The target is a DUF2795 domain-containing protein from Haloferacales, an order of salt-loving archaea. Its sequence is: MSERVKLSRVESTFERLDYPVTRDDAAAEFADVTLLLANGEANLGELVSELGSDAFHGPDELFDELQNVLPVEAVGEPGQSDGDA

The binder is a nanobody, numbered sequentially along its chain, and it starts as: EVQLVESGGGLVQPGGSLRLSCAASGFTFRYKFMSWVRQAPGKGLEWIGRISGTGDTNYNPSLKSLVTISRDNSKNTLYLQMNSLRAEDTATYYCARHRIFSTGGDLDDLDYWGQGTTVTVSS

The site spans helices, strands and loops. It combines the target's acidic D32, E41 and E46 with a hydrophobic patch around L37, L47 and P71. All structures and binding effects here are computed, not measured.

## Design 1: Y31F/D56G

In the binder's CDR1, Y31 rests against target A31, G45 and E46, while D56 in CDR2 hydrogen-bonds to target S2. What does Y31F/D56G do to affinity?

Prediction: It falls sharply from the baseline, the best design so far. The model finds no reliable pose, and either mutation could be responsible.

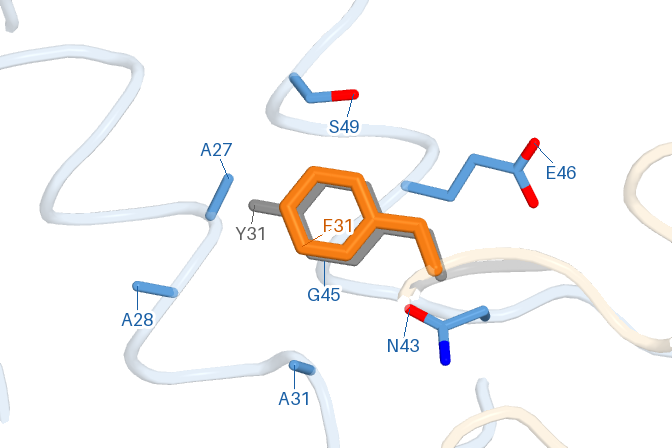
Y31F laid onto the earlier pose near target A31, G45 and E46, with the old side chain gray, the new one orange and target residues blue. These views use one predicted model apiece and draw its polar contacts as dashes; a bond that most other predictions lack is treated as absent in the text.

## Design 2: T54H

The binder's T54, in CDR2, sits against target D32. Does T54H hurt binding?

Prediction: Yes, it hurts. The pose is uncertain, but a histidine ring may need more room than threonine does.

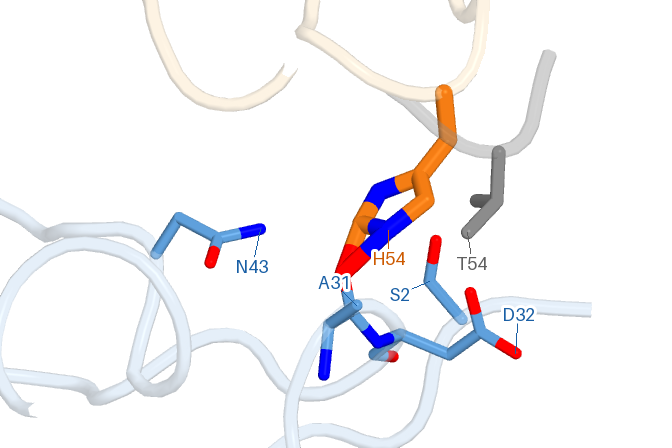
T54H beside target S2 and D32.

## Design 3: I100L/T103S

In the binder's CDR3, I100 contacts target E46 and L47, and T103 grazes target N39 and G40. Should I100L/T103S bind worse than the baseline?

Prediction: Yes, worse, with no dependable pose. Both mutations preserve general chemistry, so shape may matter at one or both positions.

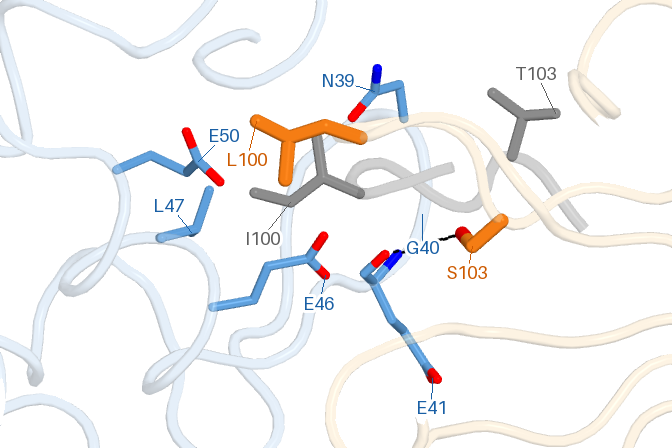
I100L/T103S near target N39, G40, E46 and L47.

## Design 4: D56G

The binder's D56 hydrogen-bonds to target S2. What does D56G alone do to affinity?

Prediction: It lowers it, though less than Y31F/D56G does. No clear pose emerges, but glycine cannot make that side-chain bond and may loosen the loop.

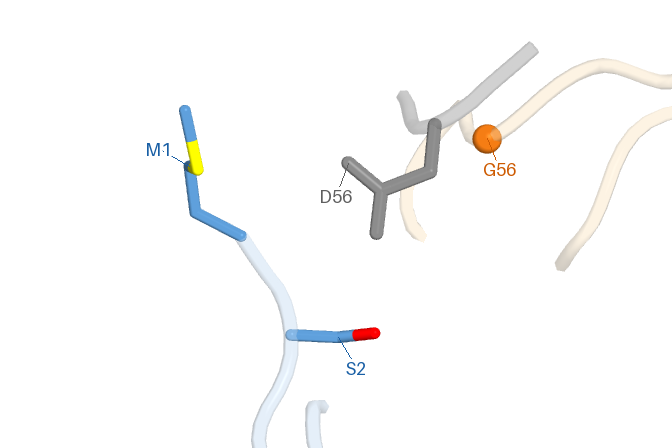
D56G beside target M1 and S2.

## Design 5: R30N/I100S

The binder's R30, in CDR1, brushes target A28, and I100 leans on target E46 and L47. Does R30N/I100S hurt binding?

Prediction: Yes, badly, and the pose is unresolved. Losing hydrophobic bulk at 100 is a plausible cause, though R30N may contribute.

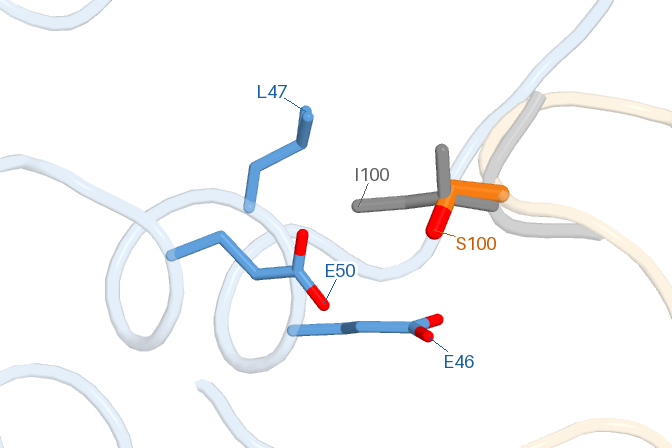
I100S laid onto the earlier pose near target E46, L47 and E50.

## Design 6: T54K

The binder's T54 touches the target's acidic D32. Should T54K bind worse than the baseline?

Prediction: Yes, far worse, with no trustworthy pose. Lysine offers an opposite charge, but like histidine it may be too large here.

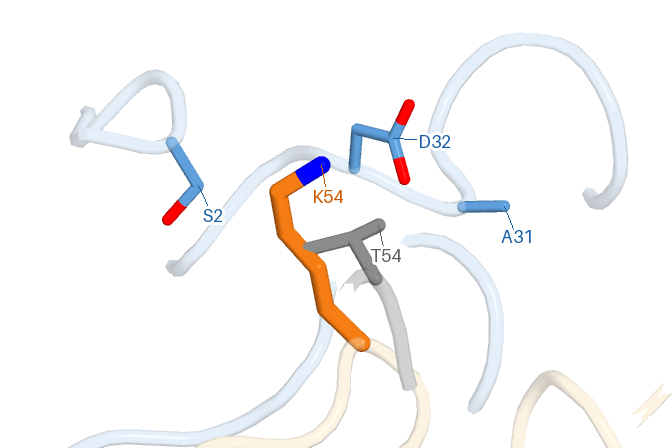
T54K near target S2, A31 and D32.

## Design 7: I100F

The binder's I100 lies against target E46 and L47. What does I100F do to affinity?

Prediction: It lowers it. The model cannot place this binder firmly, but hydrophobicity alone seems insufficient; a flat ring may fit poorly.

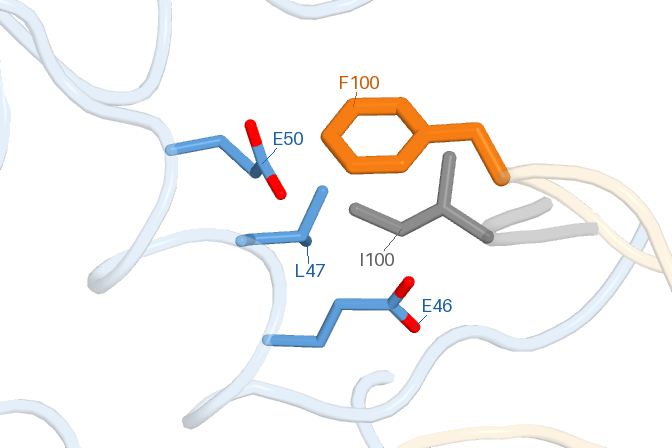
I100F beside target E46, L47 and E50.

## Design 8: S102V

The binder's S102, in CDR3, makes a backbone-to-backbone hydrogen bond with target E41. Does S102V hurt binding?

Prediction: No, it helps greatly, and this becomes the baseline. The same bond remains, so this residue's contacts do not explain the gain. Valine branches at its beta carbon and favors an extended backbone, which may ready the loop to pair with the target's strand.

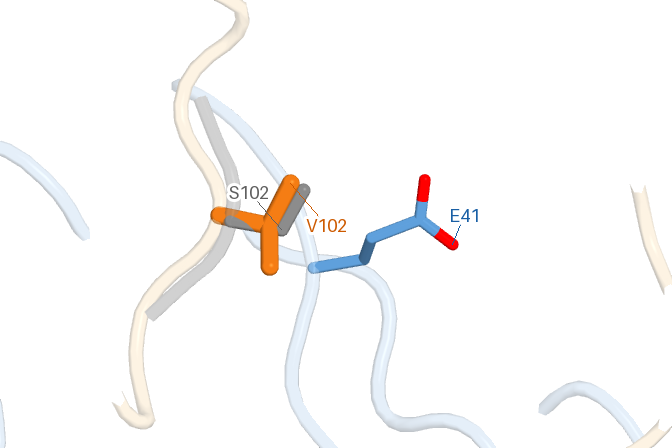
S102V beside target E41.

## Design 9: Y31R/F33H

The binder's Y31 now contacts target A31, N43, G45 and E46, while its CDR1 neighbor F33 covers target E41 and A42. Should Y31R/F33H bind worse than the baseline?

Prediction: Yes, much worse, without a convincing pose. More polar side chains may spoil the packing at either position.

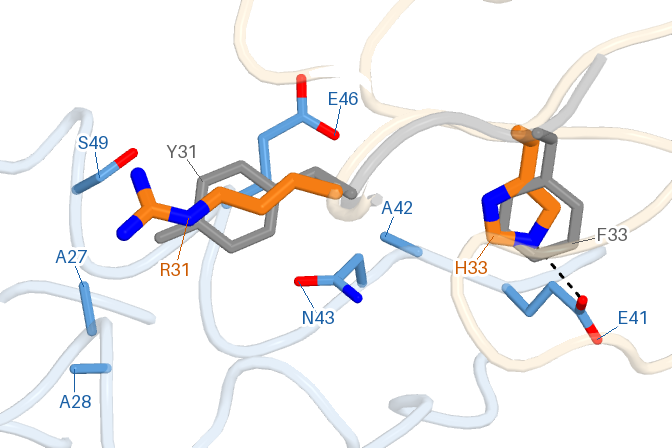
Y31R/F33H near target E41, A42, N43 and E46.

## Design 10: Y31F

The binder's Y31 lies across target A31, N43, G45 and E46. What does Y31F alone do to affinity?

Prediction: Nothing meaningful, and the baseline keeps tyrosine. Phenylalanine reaches the same residues, suggesting the hydroxyl is dispensable in this background. The baseline's salt bridge from binder D56 to target R4 disappears without evident cost.

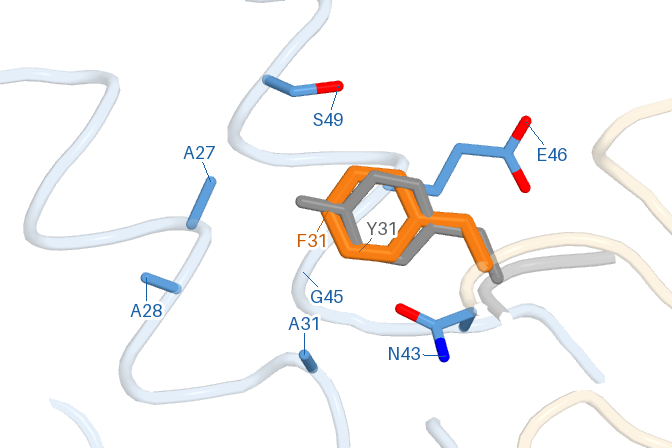
Y31F against target A31, N43, G45 and E46.

## Design 11: I100R

The binder's I100 presses on target E46 and L47. Does I100R hurt binding?

Prediction: Yes, it does. Arginine retains target L47 and forms a salt bridge with E50, but packing on E46 goes, as does binder D56's bridge to target R4. The new charge pair apparently cannot replace isoleucine's fit.

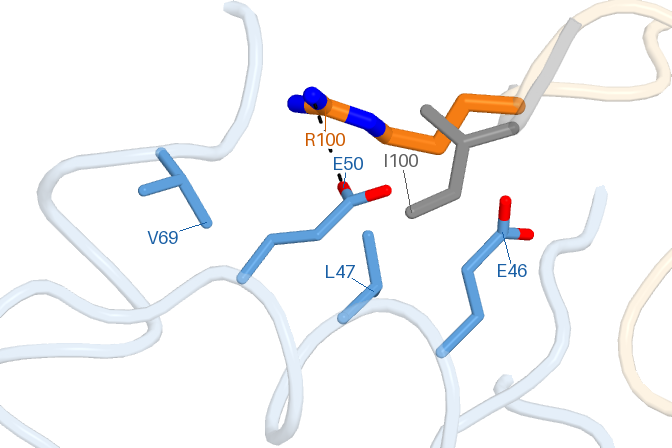
I100R near target E46, L47 and E50.

## Design 12: F33K/T103H

The binder's F33 rests on target E41 and A42, and T103 skims target N39 and G40. Should F33K/T103H bind worse than the baseline?

Prediction: Yes, far worse. Histidine hydrogen-bonds to target N39's backbone, but lysine hardly reaches E41. Binder Y31 trades target A31 and G45 for A27 and S49, and binder T54 stops packing against target S2. The pair seems to unsettle the wider interface.

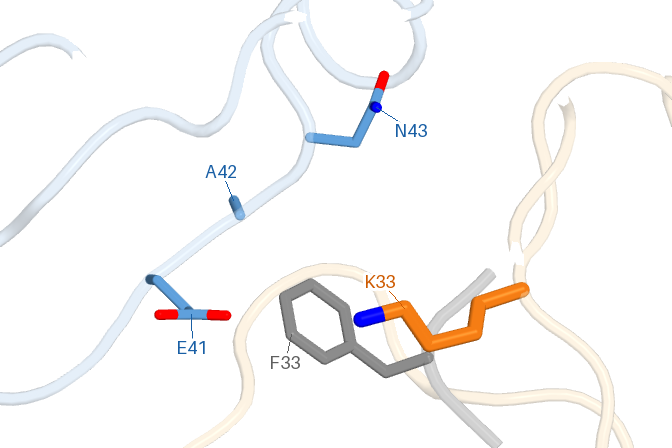
F33K beside target E41, A42 and N43.

## Design 13: D56L

The baseline's D56 has a hydrogen bond to target S2 and a salt bridge to R4. What does D56L do to affinity?

Prediction: It lowers it. Leucine only brushes those residues and can make neither polar interaction, which likely explains the drop.

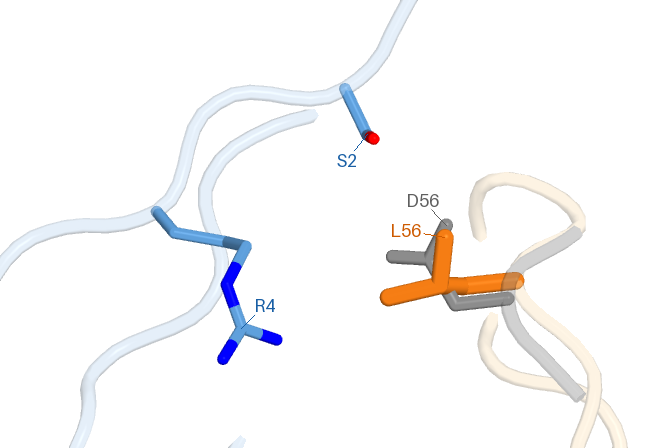
D56L beside target S2 and R4.

## Design 14: S52G/D56S

In the binder's CDR2, S52 has no lasting target contact, while D56 engages target S2 and R4. Does S52G/D56S hurt binding?

Prediction: Yes, binding weakens. Neither new residue holds a steady contact. Losing aspartate's bonds is a likely cause, though glycine could also make the loop floppier.

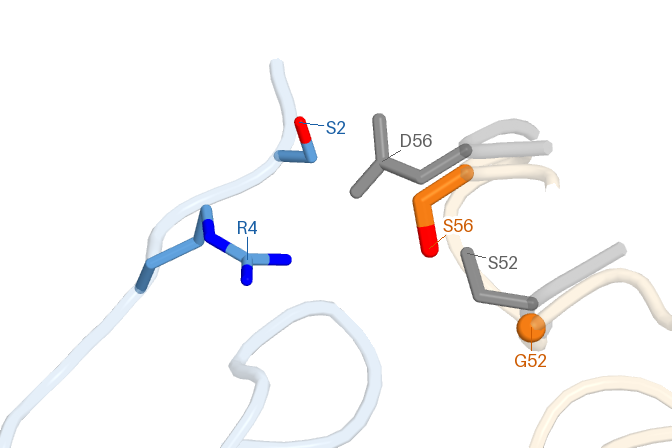
S52G/D56S with target S2 and R4.

## Design 15: V102H

The binder's V102 pairs its backbone with that of target E41. Should V102H bind worse than the baseline?

Prediction: Yes, much worse. Histidine keeps the bond and adds packing against E41, but binder F33 loses target A42. The ring may crowd its neighbors or support the extended backbone less well.

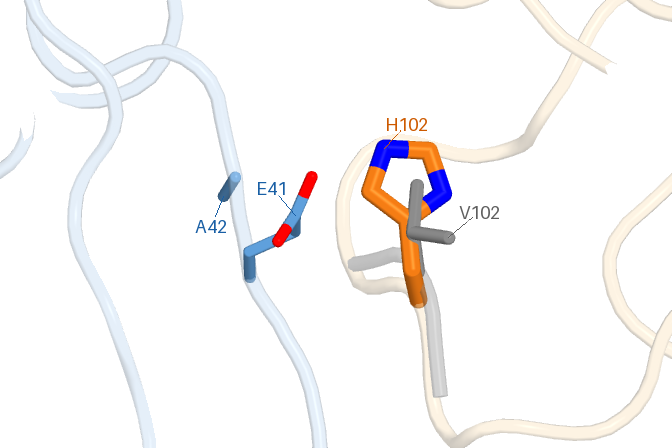
V102H near target E41 and A42.

## Design 16: Y31L

The ring of binder Y31 spans target A31, N43, G45 and E46. What does Y31L do to affinity?

Prediction: It lowers it. Leucine touches the same residues, so the contacts offer no explanation. A flat ring may simply lie better over small alanine and glycine.

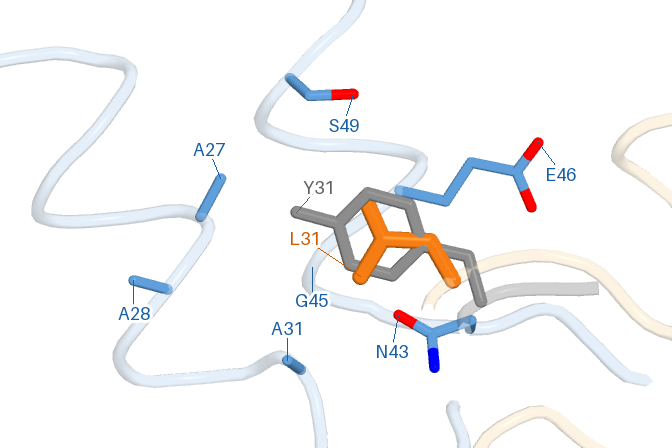
Y31L against target A31, N43, G45 and E46.

## Design 17: F33Y/T54V

The binder's F33 contacts target E41 and A42. Its T54 sits against target S2 and D32, hydrogen-bonding to S2. Does F33Y/T54V hurt binding?

Prediction: No, it helps, and both mutations join the baseline. Tyrosine packs against and hydrogen-bonds to target E41, giving up A42. Valine keeps threonine's packing without its hydrogen bond, and binder D56 loses its bridge to target R4. The new bond to E41 may outweigh these losses, but neither mutation is tested alone.

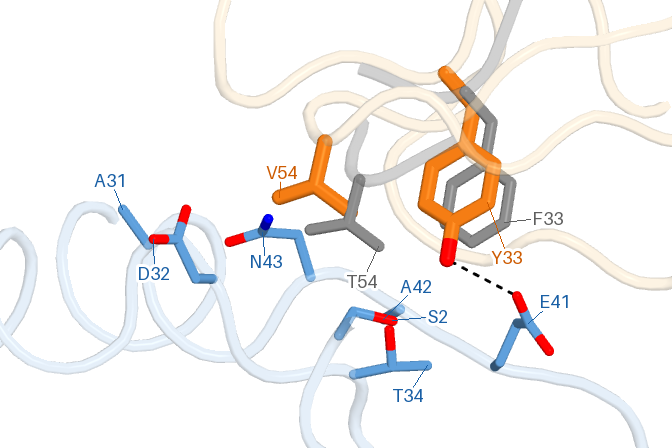
F33Y/T54V near target S2, D32, E41 and A42.

## Design 18: Y31K

In this baseline, binder Y31 touches target A31, G45, E46 and S49. Should Y31K bind worse?

Prediction: Yes, far worse. Lysine keeps only the contact with target E46 and forms no salt bridge. A thin, flexible chain probably cannot replace the ring's broad surface.

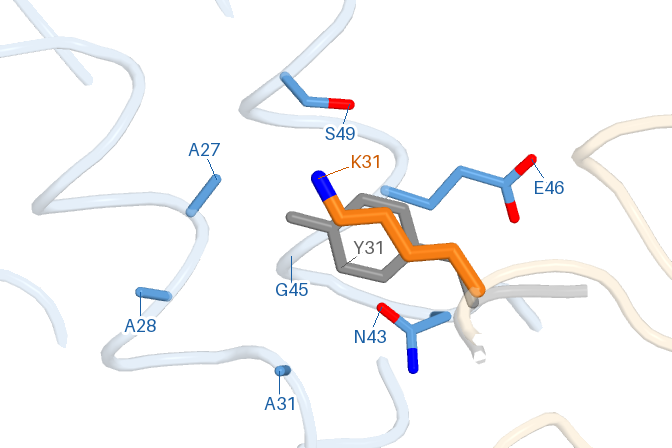
Y31K near target A31, G45, E46 and S49.

## Design 19: F101I

The binder's F101, in CDR3, meets the target's hydrophobic L37, L47, L70 and P71. What does F101I do to affinity?

Prediction: It raises it, and the mutation is kept. Isoleucine contacts only target L37 and P71, so added contacts cannot be the reason. A smaller side chain may let the loop settle with less strain.

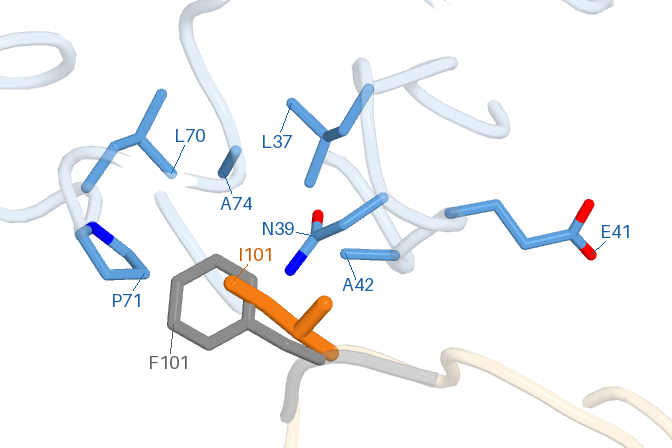
F101I near target L37, L70 and P71.

## What this target wants

The best design overall carries F33Y/T54V/F101I/S102V and is predicted to bind far better than the start, in a confidently modelled pose. Its sequence is: EVQLVESGGGLVQPGGSLRLSCAASGFTFRYKYMSWVRQAPGKGLEWIGRISGVGDTNYNPSLKSLVTISRDNSKNTLYLQMNSLRAEDTATYYCARHRIIVTGGDLDDLDYWGQGTTVTVSS

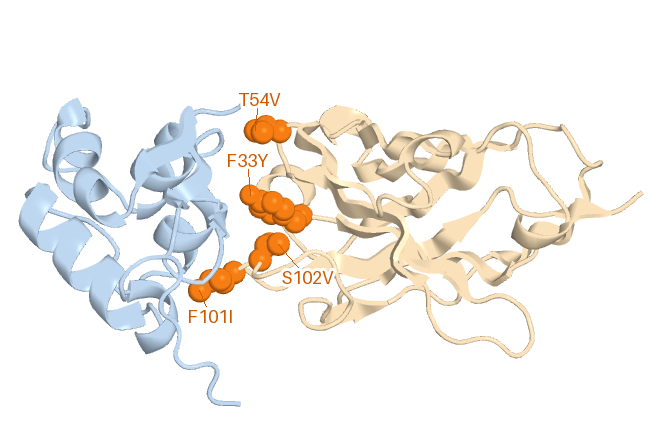
The final complex, with the target pale blue, the binder pale orange and side chains that differ from the start as orange spheres.

In the binder's CDR3, the predictions favor beta-branched hydrophobic residues: I100 against target E46 and L47, I101 against target L37 and P71, and V102 pairing with the backbone of target E41.

In CDR1, they favor an aromatic ring at 31 and, at 33, a tyrosine that bonds to target E41, tested only alongside V54. Binder K32 forms a salt bridge with target E46 but is never varied. In CDR2, they favor a compact residue at 54 and aspartate at 56, bonded to target S2.

They disfavor bulky residues at binder positions 54 and 102, and replacing I100 or D56. Although the site is acidic, every design that introduces lysine or arginine is predicted to bind worse, which suggests that fit matters more here than added positive charge.